Mutations in a minibinder against a Pyrodictium PadR-domain protein

The target was the transcription regulator PadR N-terminal domain-containing protein from Pyrodictium.

Target sequence: MVLSVEKAVDKLLRDLRVGLYSIVVLDLLVRRGSLYGYAIRRYLEEAAPGIAPSESTIYDVLKRLEKLGLLESYWARGPAGTMRKYYRTRPGVEEVLYKLVMQLRQLLGNIICDVGGRDNENG

Starting binder sequence: MSKEKLKEILSKLMKKYKMDYSGAVDFAYAQPKGIKAYEKILKEMEPSEDEKEQINDHLDEEYDNYLKKKKQ

Backbone model:
Amino acid sequence: MVLSVEKAVDKLLRDLRVGLYSIVVLDLLVRRGSLYGYAIRRYLEEAAPGIAPSESTIYDVLKRLEKLGLLESYWARGPAGTMRKYYRTRPGVEEVLYKLVMQLRQLLGNIICDVGGRDNENG
Amino acid sequence: MSKEKLKEILSKLMKKYKMDYSGAVDFAYAQPKGIKAYEKILKEMEPSEDEKEQINDHLDEEYDNYLKKKKQ
């Protein structure tokens, strides 16, 4: 038996959110340089409190991006001297990010023209 | 899980050094003796690399909460 409608929507939203958070995290690290996990979480929670990811989601995003070869990590002492795991983008990520965002803009602009909730084009 | 492990570390510091929770957070985060004691207890727990990352990040979060409480 396939998933219920509600569970299917939840799973698809989780997949979509992970991709969107990946874009936001990559952009943040390109702009700010190396950051450790809590610093990334704090920034996202402050910048977009209504859509900030859960704690576990952020660490999953970071691990996924590292496995994809888009981030690298290293241990260093943080602000007060305790160890933190920092992440930074690897070379080429800006091009990946640009192409991804441009393709997403194209895709989103082509779907849901006639699904409820959009203004009718006069016909 | 990592939050519970942080609480365990802080509880041990509270007992050993006879300080309250807020004191233990400050001690573990900001004081050289406290950092060493914290790292020793953490090492004894034999955490995975992921657990170590998240426990340490939770200490930062607890310290920020401690600072916010003092600003009140």

All structures and binding outcomes here were predicted from a modeled interface, and none was measured.

The first mutant of the binder, p.Gln54Phe/p.Asp60Val/p.Asp64Gly, was predicted to impair binding severely. In the parent sequence, these helix 4 residues met a target surface rich in tyrosine and arginine: Gln54 lay against Tyr59, Asp60 bonded to Tyr36 and Arg84, and Asp64 to Tyr38 and Arg42. The mutant could not be placed reliably. Lost salt bridges and a helix loosened by glycine were both plausible causes.

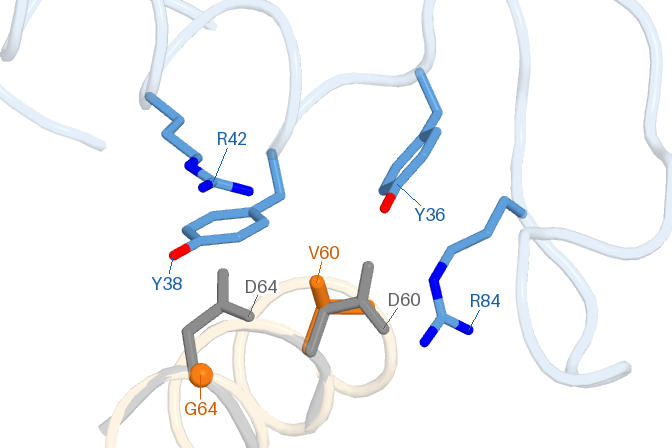
Binder p.Asp60Val/p.Asp64Gly overlaid on the parent pose, with old side chains gray, new ones orange, and target Tyr36, Tyr38, Arg42 and Arg84 blue. Dashes in these pictures mark polar contacts in a single prediction; the text follows the consensus of the predictions, so the two can differ.

The p.Tyr29Phe/p.Asp57Ile mutant greatly underperformed in silico and gave no dependable complex. Binder Tyr29, in helix 2, had rested against target Ala80, while Asp57, in helix 4, had hydrogen-bonded to the target's Tyr38 backbone and to Tyr59. An isoleucine side chain cannot make such bonds, although the missing hydroxyl at position 29 may also have mattered.

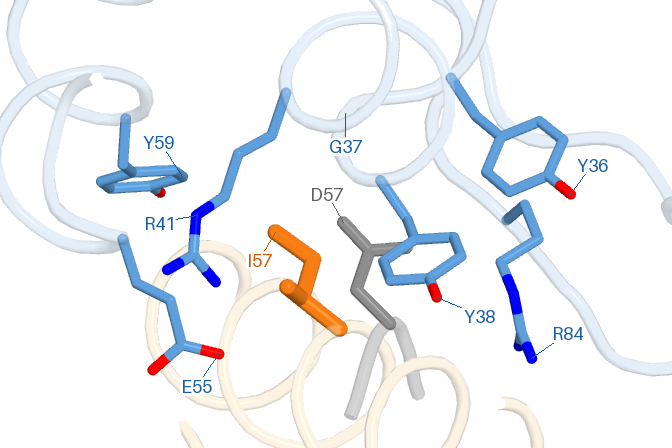
Binder p.Asp57Ile with target Tyr38, Tyr59 and Arg84.

The pair p.Asn56Ser/p.Asp57Trp was computed to be favorable and became the parent sequence. Trp57 traded the aspartate's hydrogen bonds for broad contact with target Gly37, Arg41, Glu55, Ile58, Tyr59 and Leu62. Ser56 only grazed target Met83 and Arg84, where asparagine had made hydrogen bonds. Binder Asp50 gained a hydrogen bond to target Tyr59, while Asp60 lost target Tyr36. Burial of the large indole ring may have outweighed the polar losses.

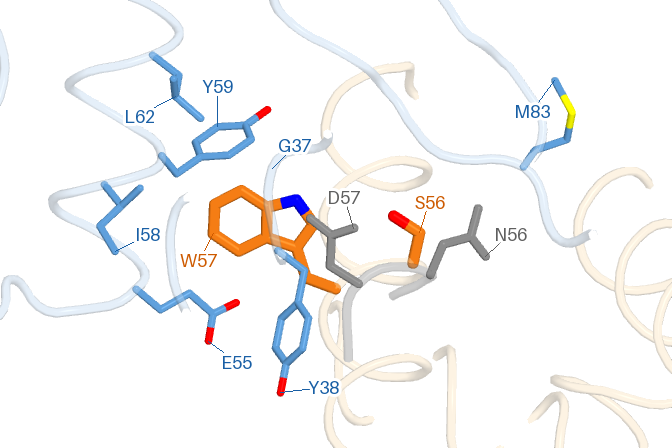
Binder p.Asn56Ser/p.Asp57Trp with target Tyr38, Ile58, Tyr59, Leu62 and Met83.

On that background, p.Asp50Phe/p.Asp64Gln was computed to be highly unfavorable. In helix 4, Asp50 had hydrogen-bonded to target Tyr59, and Asp64 had engaged target Tyr38 and Arg42. No credible bound arrangement emerged, perhaps because both mutations removed negative charge facing a basic surface.

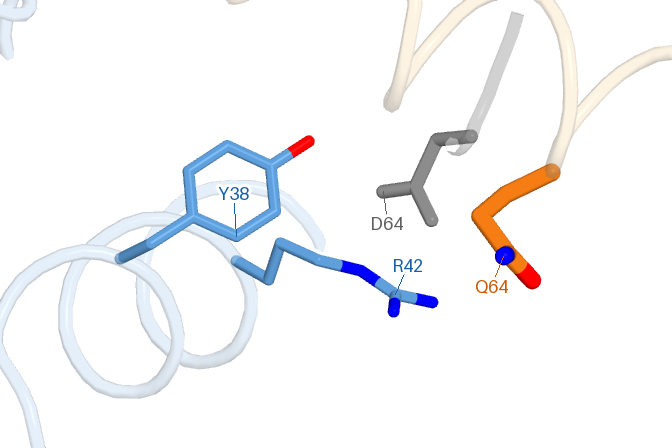
Binder p.Asp64Gln overlaid on the parent pose, with target Tyr38 and Arg42.

Predicted binding was essentially unchanged by p.Ala30Met/p.Asp50Glu, which was not kept. Met30, in a binder loop, skimmed target Ala80 just as alanine had. Glu50 stayed against target Tyr59 without the hydrogen bond, and binder Gln54 lost contact with that ring, suggesting that these interactions were dispensable here.

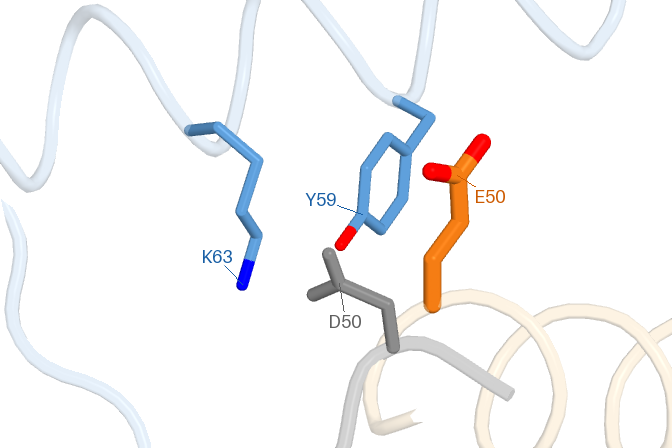
Binder p.Asp50Glu with target Tyr59 and Lys63.

The p.Trp57Asp/p.Asp60Glu/p.Lys69Glu mutant outperformed the parent sequence in silico and replaced it. Asp57 recovered its hydrogen bonds and added a salt bridge to target Arg84. Glu60 kept its own bridge to Arg84 while reaching target Tyr36 and Arg42. Binder His58 met target Glu55, Asp50 left target Tyr59, and position 69 made no lasting contact before or after. The extended polar network apparently more than compensated for losing the tryptophan.

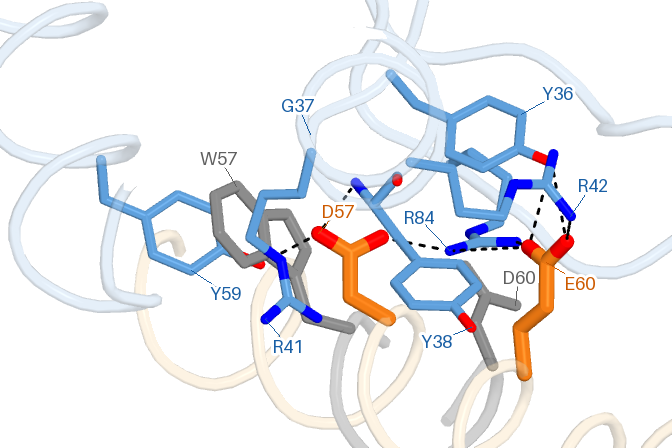
Binder p.Trp57Asp/p.Asp60Glu with target Tyr36, Tyr38, Arg42, Tyr59 and Arg84.

Next, p.Ile35Leu/p.Gln54Glu/p.Asp57Glu was predicted to impair binding greatly, leaving the binder's placement uncertain. Ile35, in helix 3, had fitted against target Gly81 and Thr82, and Gln54 against target Tyr59. Glutamate at 57 preserved the charge but may have been too long for the aspartate's bond to the target backbone, though its effect was not isolated.

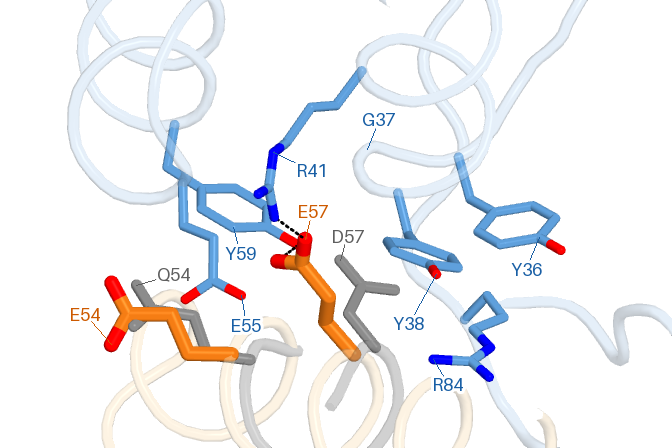
Binder p.Gln54Glu/p.Asp57Glu with target Tyr38, Glu55, Tyr59 and Arg84.

The combination p.Ile35Met/p.Glu61Ser underperformed in silico. Met35 retained its target neighbors Gly81 and Thr82 and added Ala80. Ser61, in helix 4, still touched target Tyr38 but lacked the glutamate's salt bridge to target Arg41, and binder His58 parted from target Glu55. The lost charge pair probably cost more than any benefit from methionine.

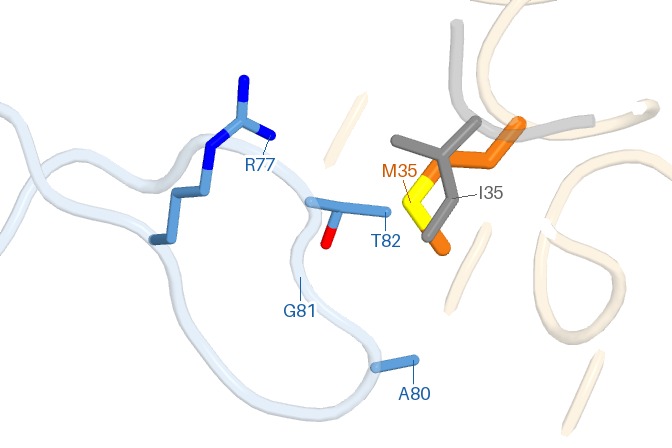
Binder p.Ile35Met with target Arg77, Ala80, Gly81 and Thr82.

The single mutation p.Glu61Asp was computed to be strongly unfavorable. Asp61 remained beside target Tyr38 but made no salt bridge to Arg41. Binder Glu60 also lost its bridge to target Arg42, and Asp64 no longer lay snugly against target Tyr38. Charge alone was thus insufficient: the position seemed to need the reach of glutamate's extra methylene.

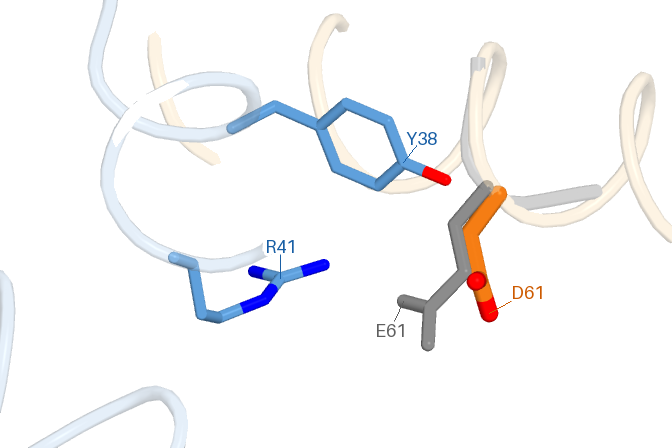
Binder p.Glu61Asp with target Tyr38 and Arg41.

The reversion p.Glu60Asp was predicted to impair binding. The shorter acid kept its bonds to target Tyr36 and Arg84 but lost Arg42. Binder Ser56 settled against target Arg84, while Asp57 lost its salt bridge there. This isolated change supported a contribution from Glu60 to the earlier triple mutant's gain, probably through spanning both arginines.

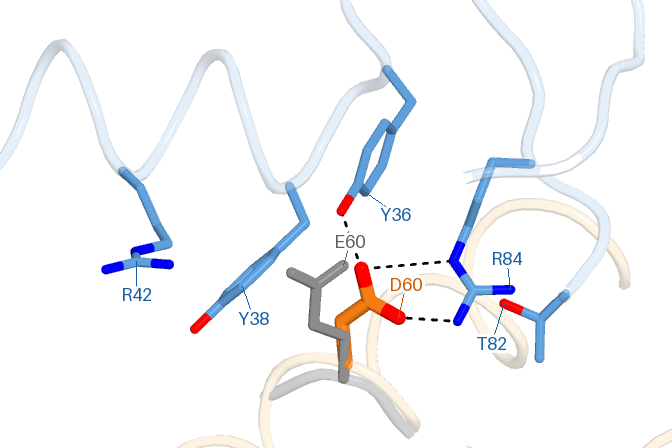
Binder p.Glu60Asp with target Tyr36, Tyr38, Arg42 and Arg84.

With p.Asp50Trp/p.Ser56Glu, the binder underperformed by a wide margin in silico and had no trustworthy placement. Tryptophan could not replace the salt bridge from Asp50 to target Lys63. Glutamate may also have crowded target Met83 and Arg84, which the small Ser56 had only brushed.

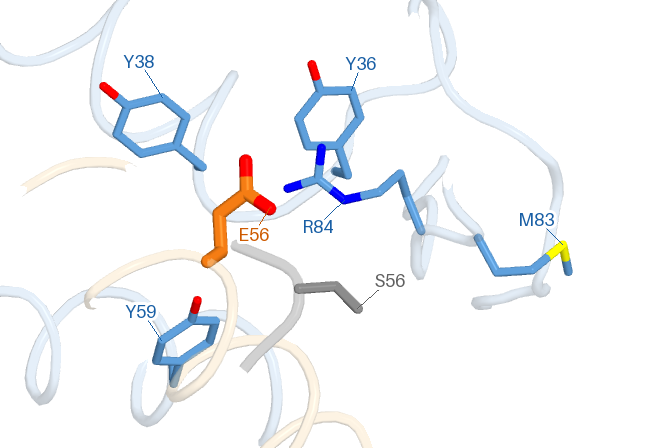
Binder p.Ser56Glu overlaid on the parent pose, with target Met83 and Arg84.

The helix 4 mutant p.Glu49Asp/p.Glu53Leu/p.Glu60Tyr was computed to be very unfavorable. The original glutamates had hydrogen-bonded to target Trp75, Tyr87 and Tyr36, respectively, and Glu60 had also paired with target Arg42 and Arg84. Shortening one acid and removing the others presumably disrupted this network, but no reliable complex was available to show how.

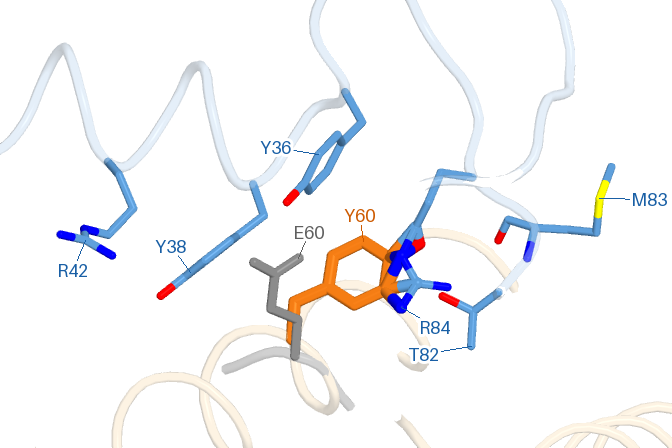
Binder p.Glu60Tyr with target Tyr36, Tyr38, Arg42 and Arg84.

On its own, p.Glu53Lys was predicted to impair binding drastically, with no well-defined complex. Glu53 had nestled among target Tyr59, Trp75, Lys85 and Tyr87, hydrogen-bonding to the last. Reversing the charge removed a hydrogen-bond acceptor and likely introduced repulsion from target Lys85.

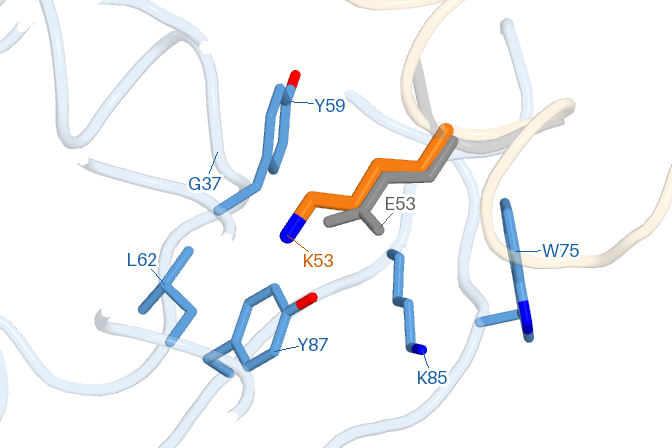
Binder p.Glu53Lys overlaid on the parent pose, with target Tyr59, Trp75, Lys85 and Tyr87.

The loop mutation p.Ala30Pro was predicted to improve binding and was carried forward. Ala30 had made no persistent target contact, Pro30 only brushed target Ala80, and binder Ile35 lost touch with target Thr82. These contacts did not explain the gain, though proline may have stiffened the loop in a useful shape.

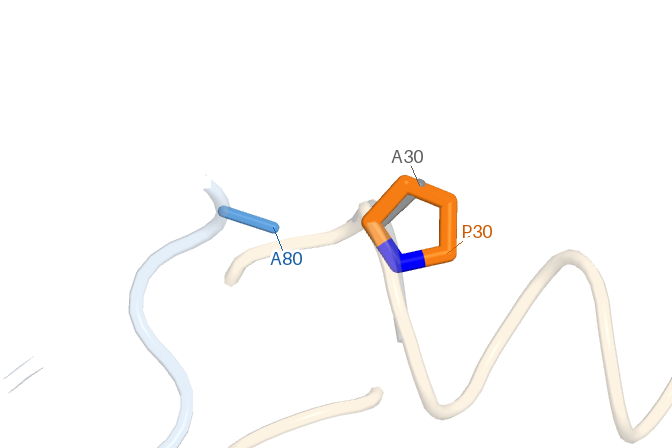
Binder p.Ala30Pro with target Ala80.

The mutation p.Gln54Glu was computed to be about neutral, so the parent sequence stood. Both similarly shaped side chains leaned against target Tyr59, suggesting that the added charge mattered little. In hindsight, this pointed toward p.Ile35Leu or p.Asp57Glu as the trouble in the earlier mutant containing Glu54.

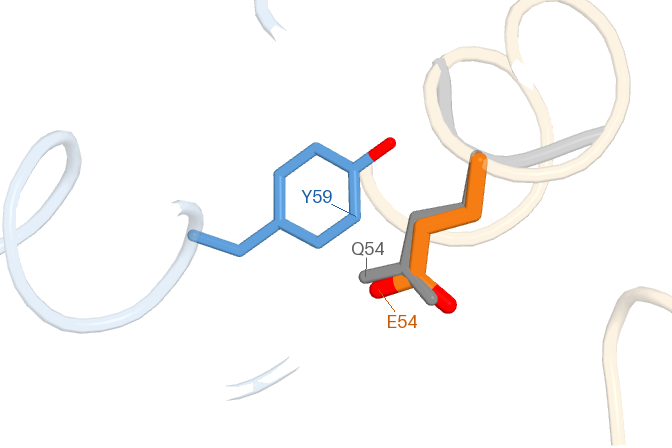
Binder p.Gln54Glu with target Tyr59.

The p.Tyr29Gln/p.Glu53Met/p.Gln54Leu mutant underperformed heavily in silico and could not be positioned with confidence. It removed the ring beside target Ala80, the carboxylate bonded to target Tyr87 and the amide against target Tyr59. The result fitted a need for Glu53, although the other mutations could have contributed.

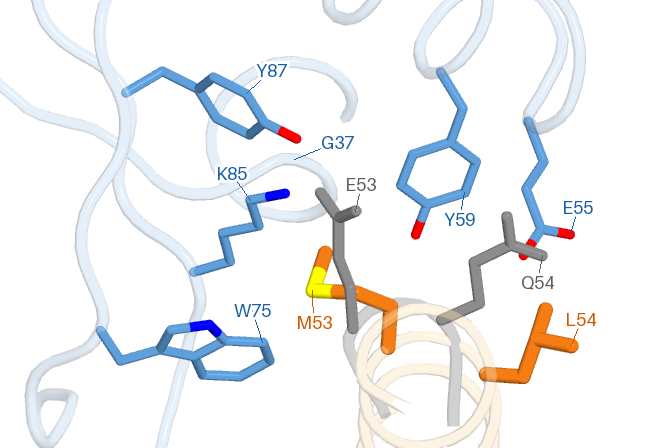
Binder p.Glu53Met/p.Gln54Leu overlaid on the parent pose, with target Tyr59, Lys85 and Tyr87.

The best design overall carried p.Ala30Pro/p.Asn56Ser/p.Asp60Glu/p.Lys69Glu. It far outperformed the starting binder in silico, and its interface was modeled with confidence.

Final binder sequence: MSKEKLKEILSKLMKKYKMDYSGAVDFAYPQPKGIKAYEKILKEMEPSEDEKEQISDHLEEEYDNYLKEKKQ

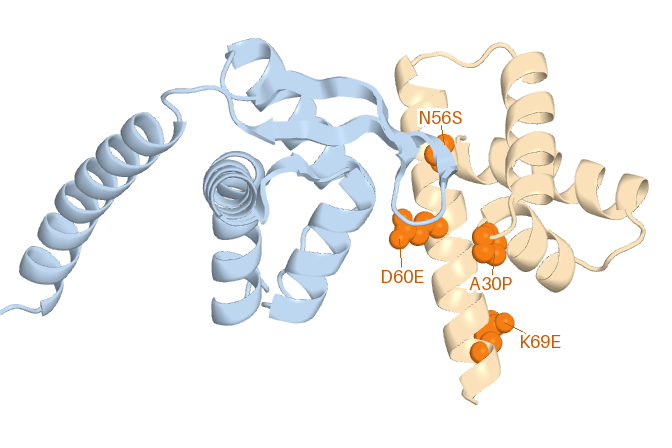
The whole final complex, with the target pale blue, the binder pale orange and the side chains that differ from the start as orange spheres.

Overall, the predictions favored an acidic helix 4 whose side-chain lengths matched the target's arginines and tyrosines. Single mutations gave the clearest support for glutamate at binder position 53, beside target Lys85 and Tyr87; at 60, spanning target Arg42 and Arg84; and at 61, reaching target Arg41. Aspartate at 57 suited the target's Tyr38 backbone, Tyr59 and Arg84, although tryptophan was also accommodated through different contacts.

The binder's Glu49, Asp50 and Asp64 extended the interface to target Trp75, Lys63 and Arg42, respectively, but were changed only in combinations. The same limit applied to binder Tyr29 and Ile35, near target Ala80 and Gly81. Proline was favored at binder position 30, either glutamine or glutamate served at 54, and Ser56 and Glu69 were retained without evidence of individual benefit. The predictions argued against shortening Glu60 or Glu61, placing a positive charge at 53, or exchanging several interface acids for uncharged residues at once.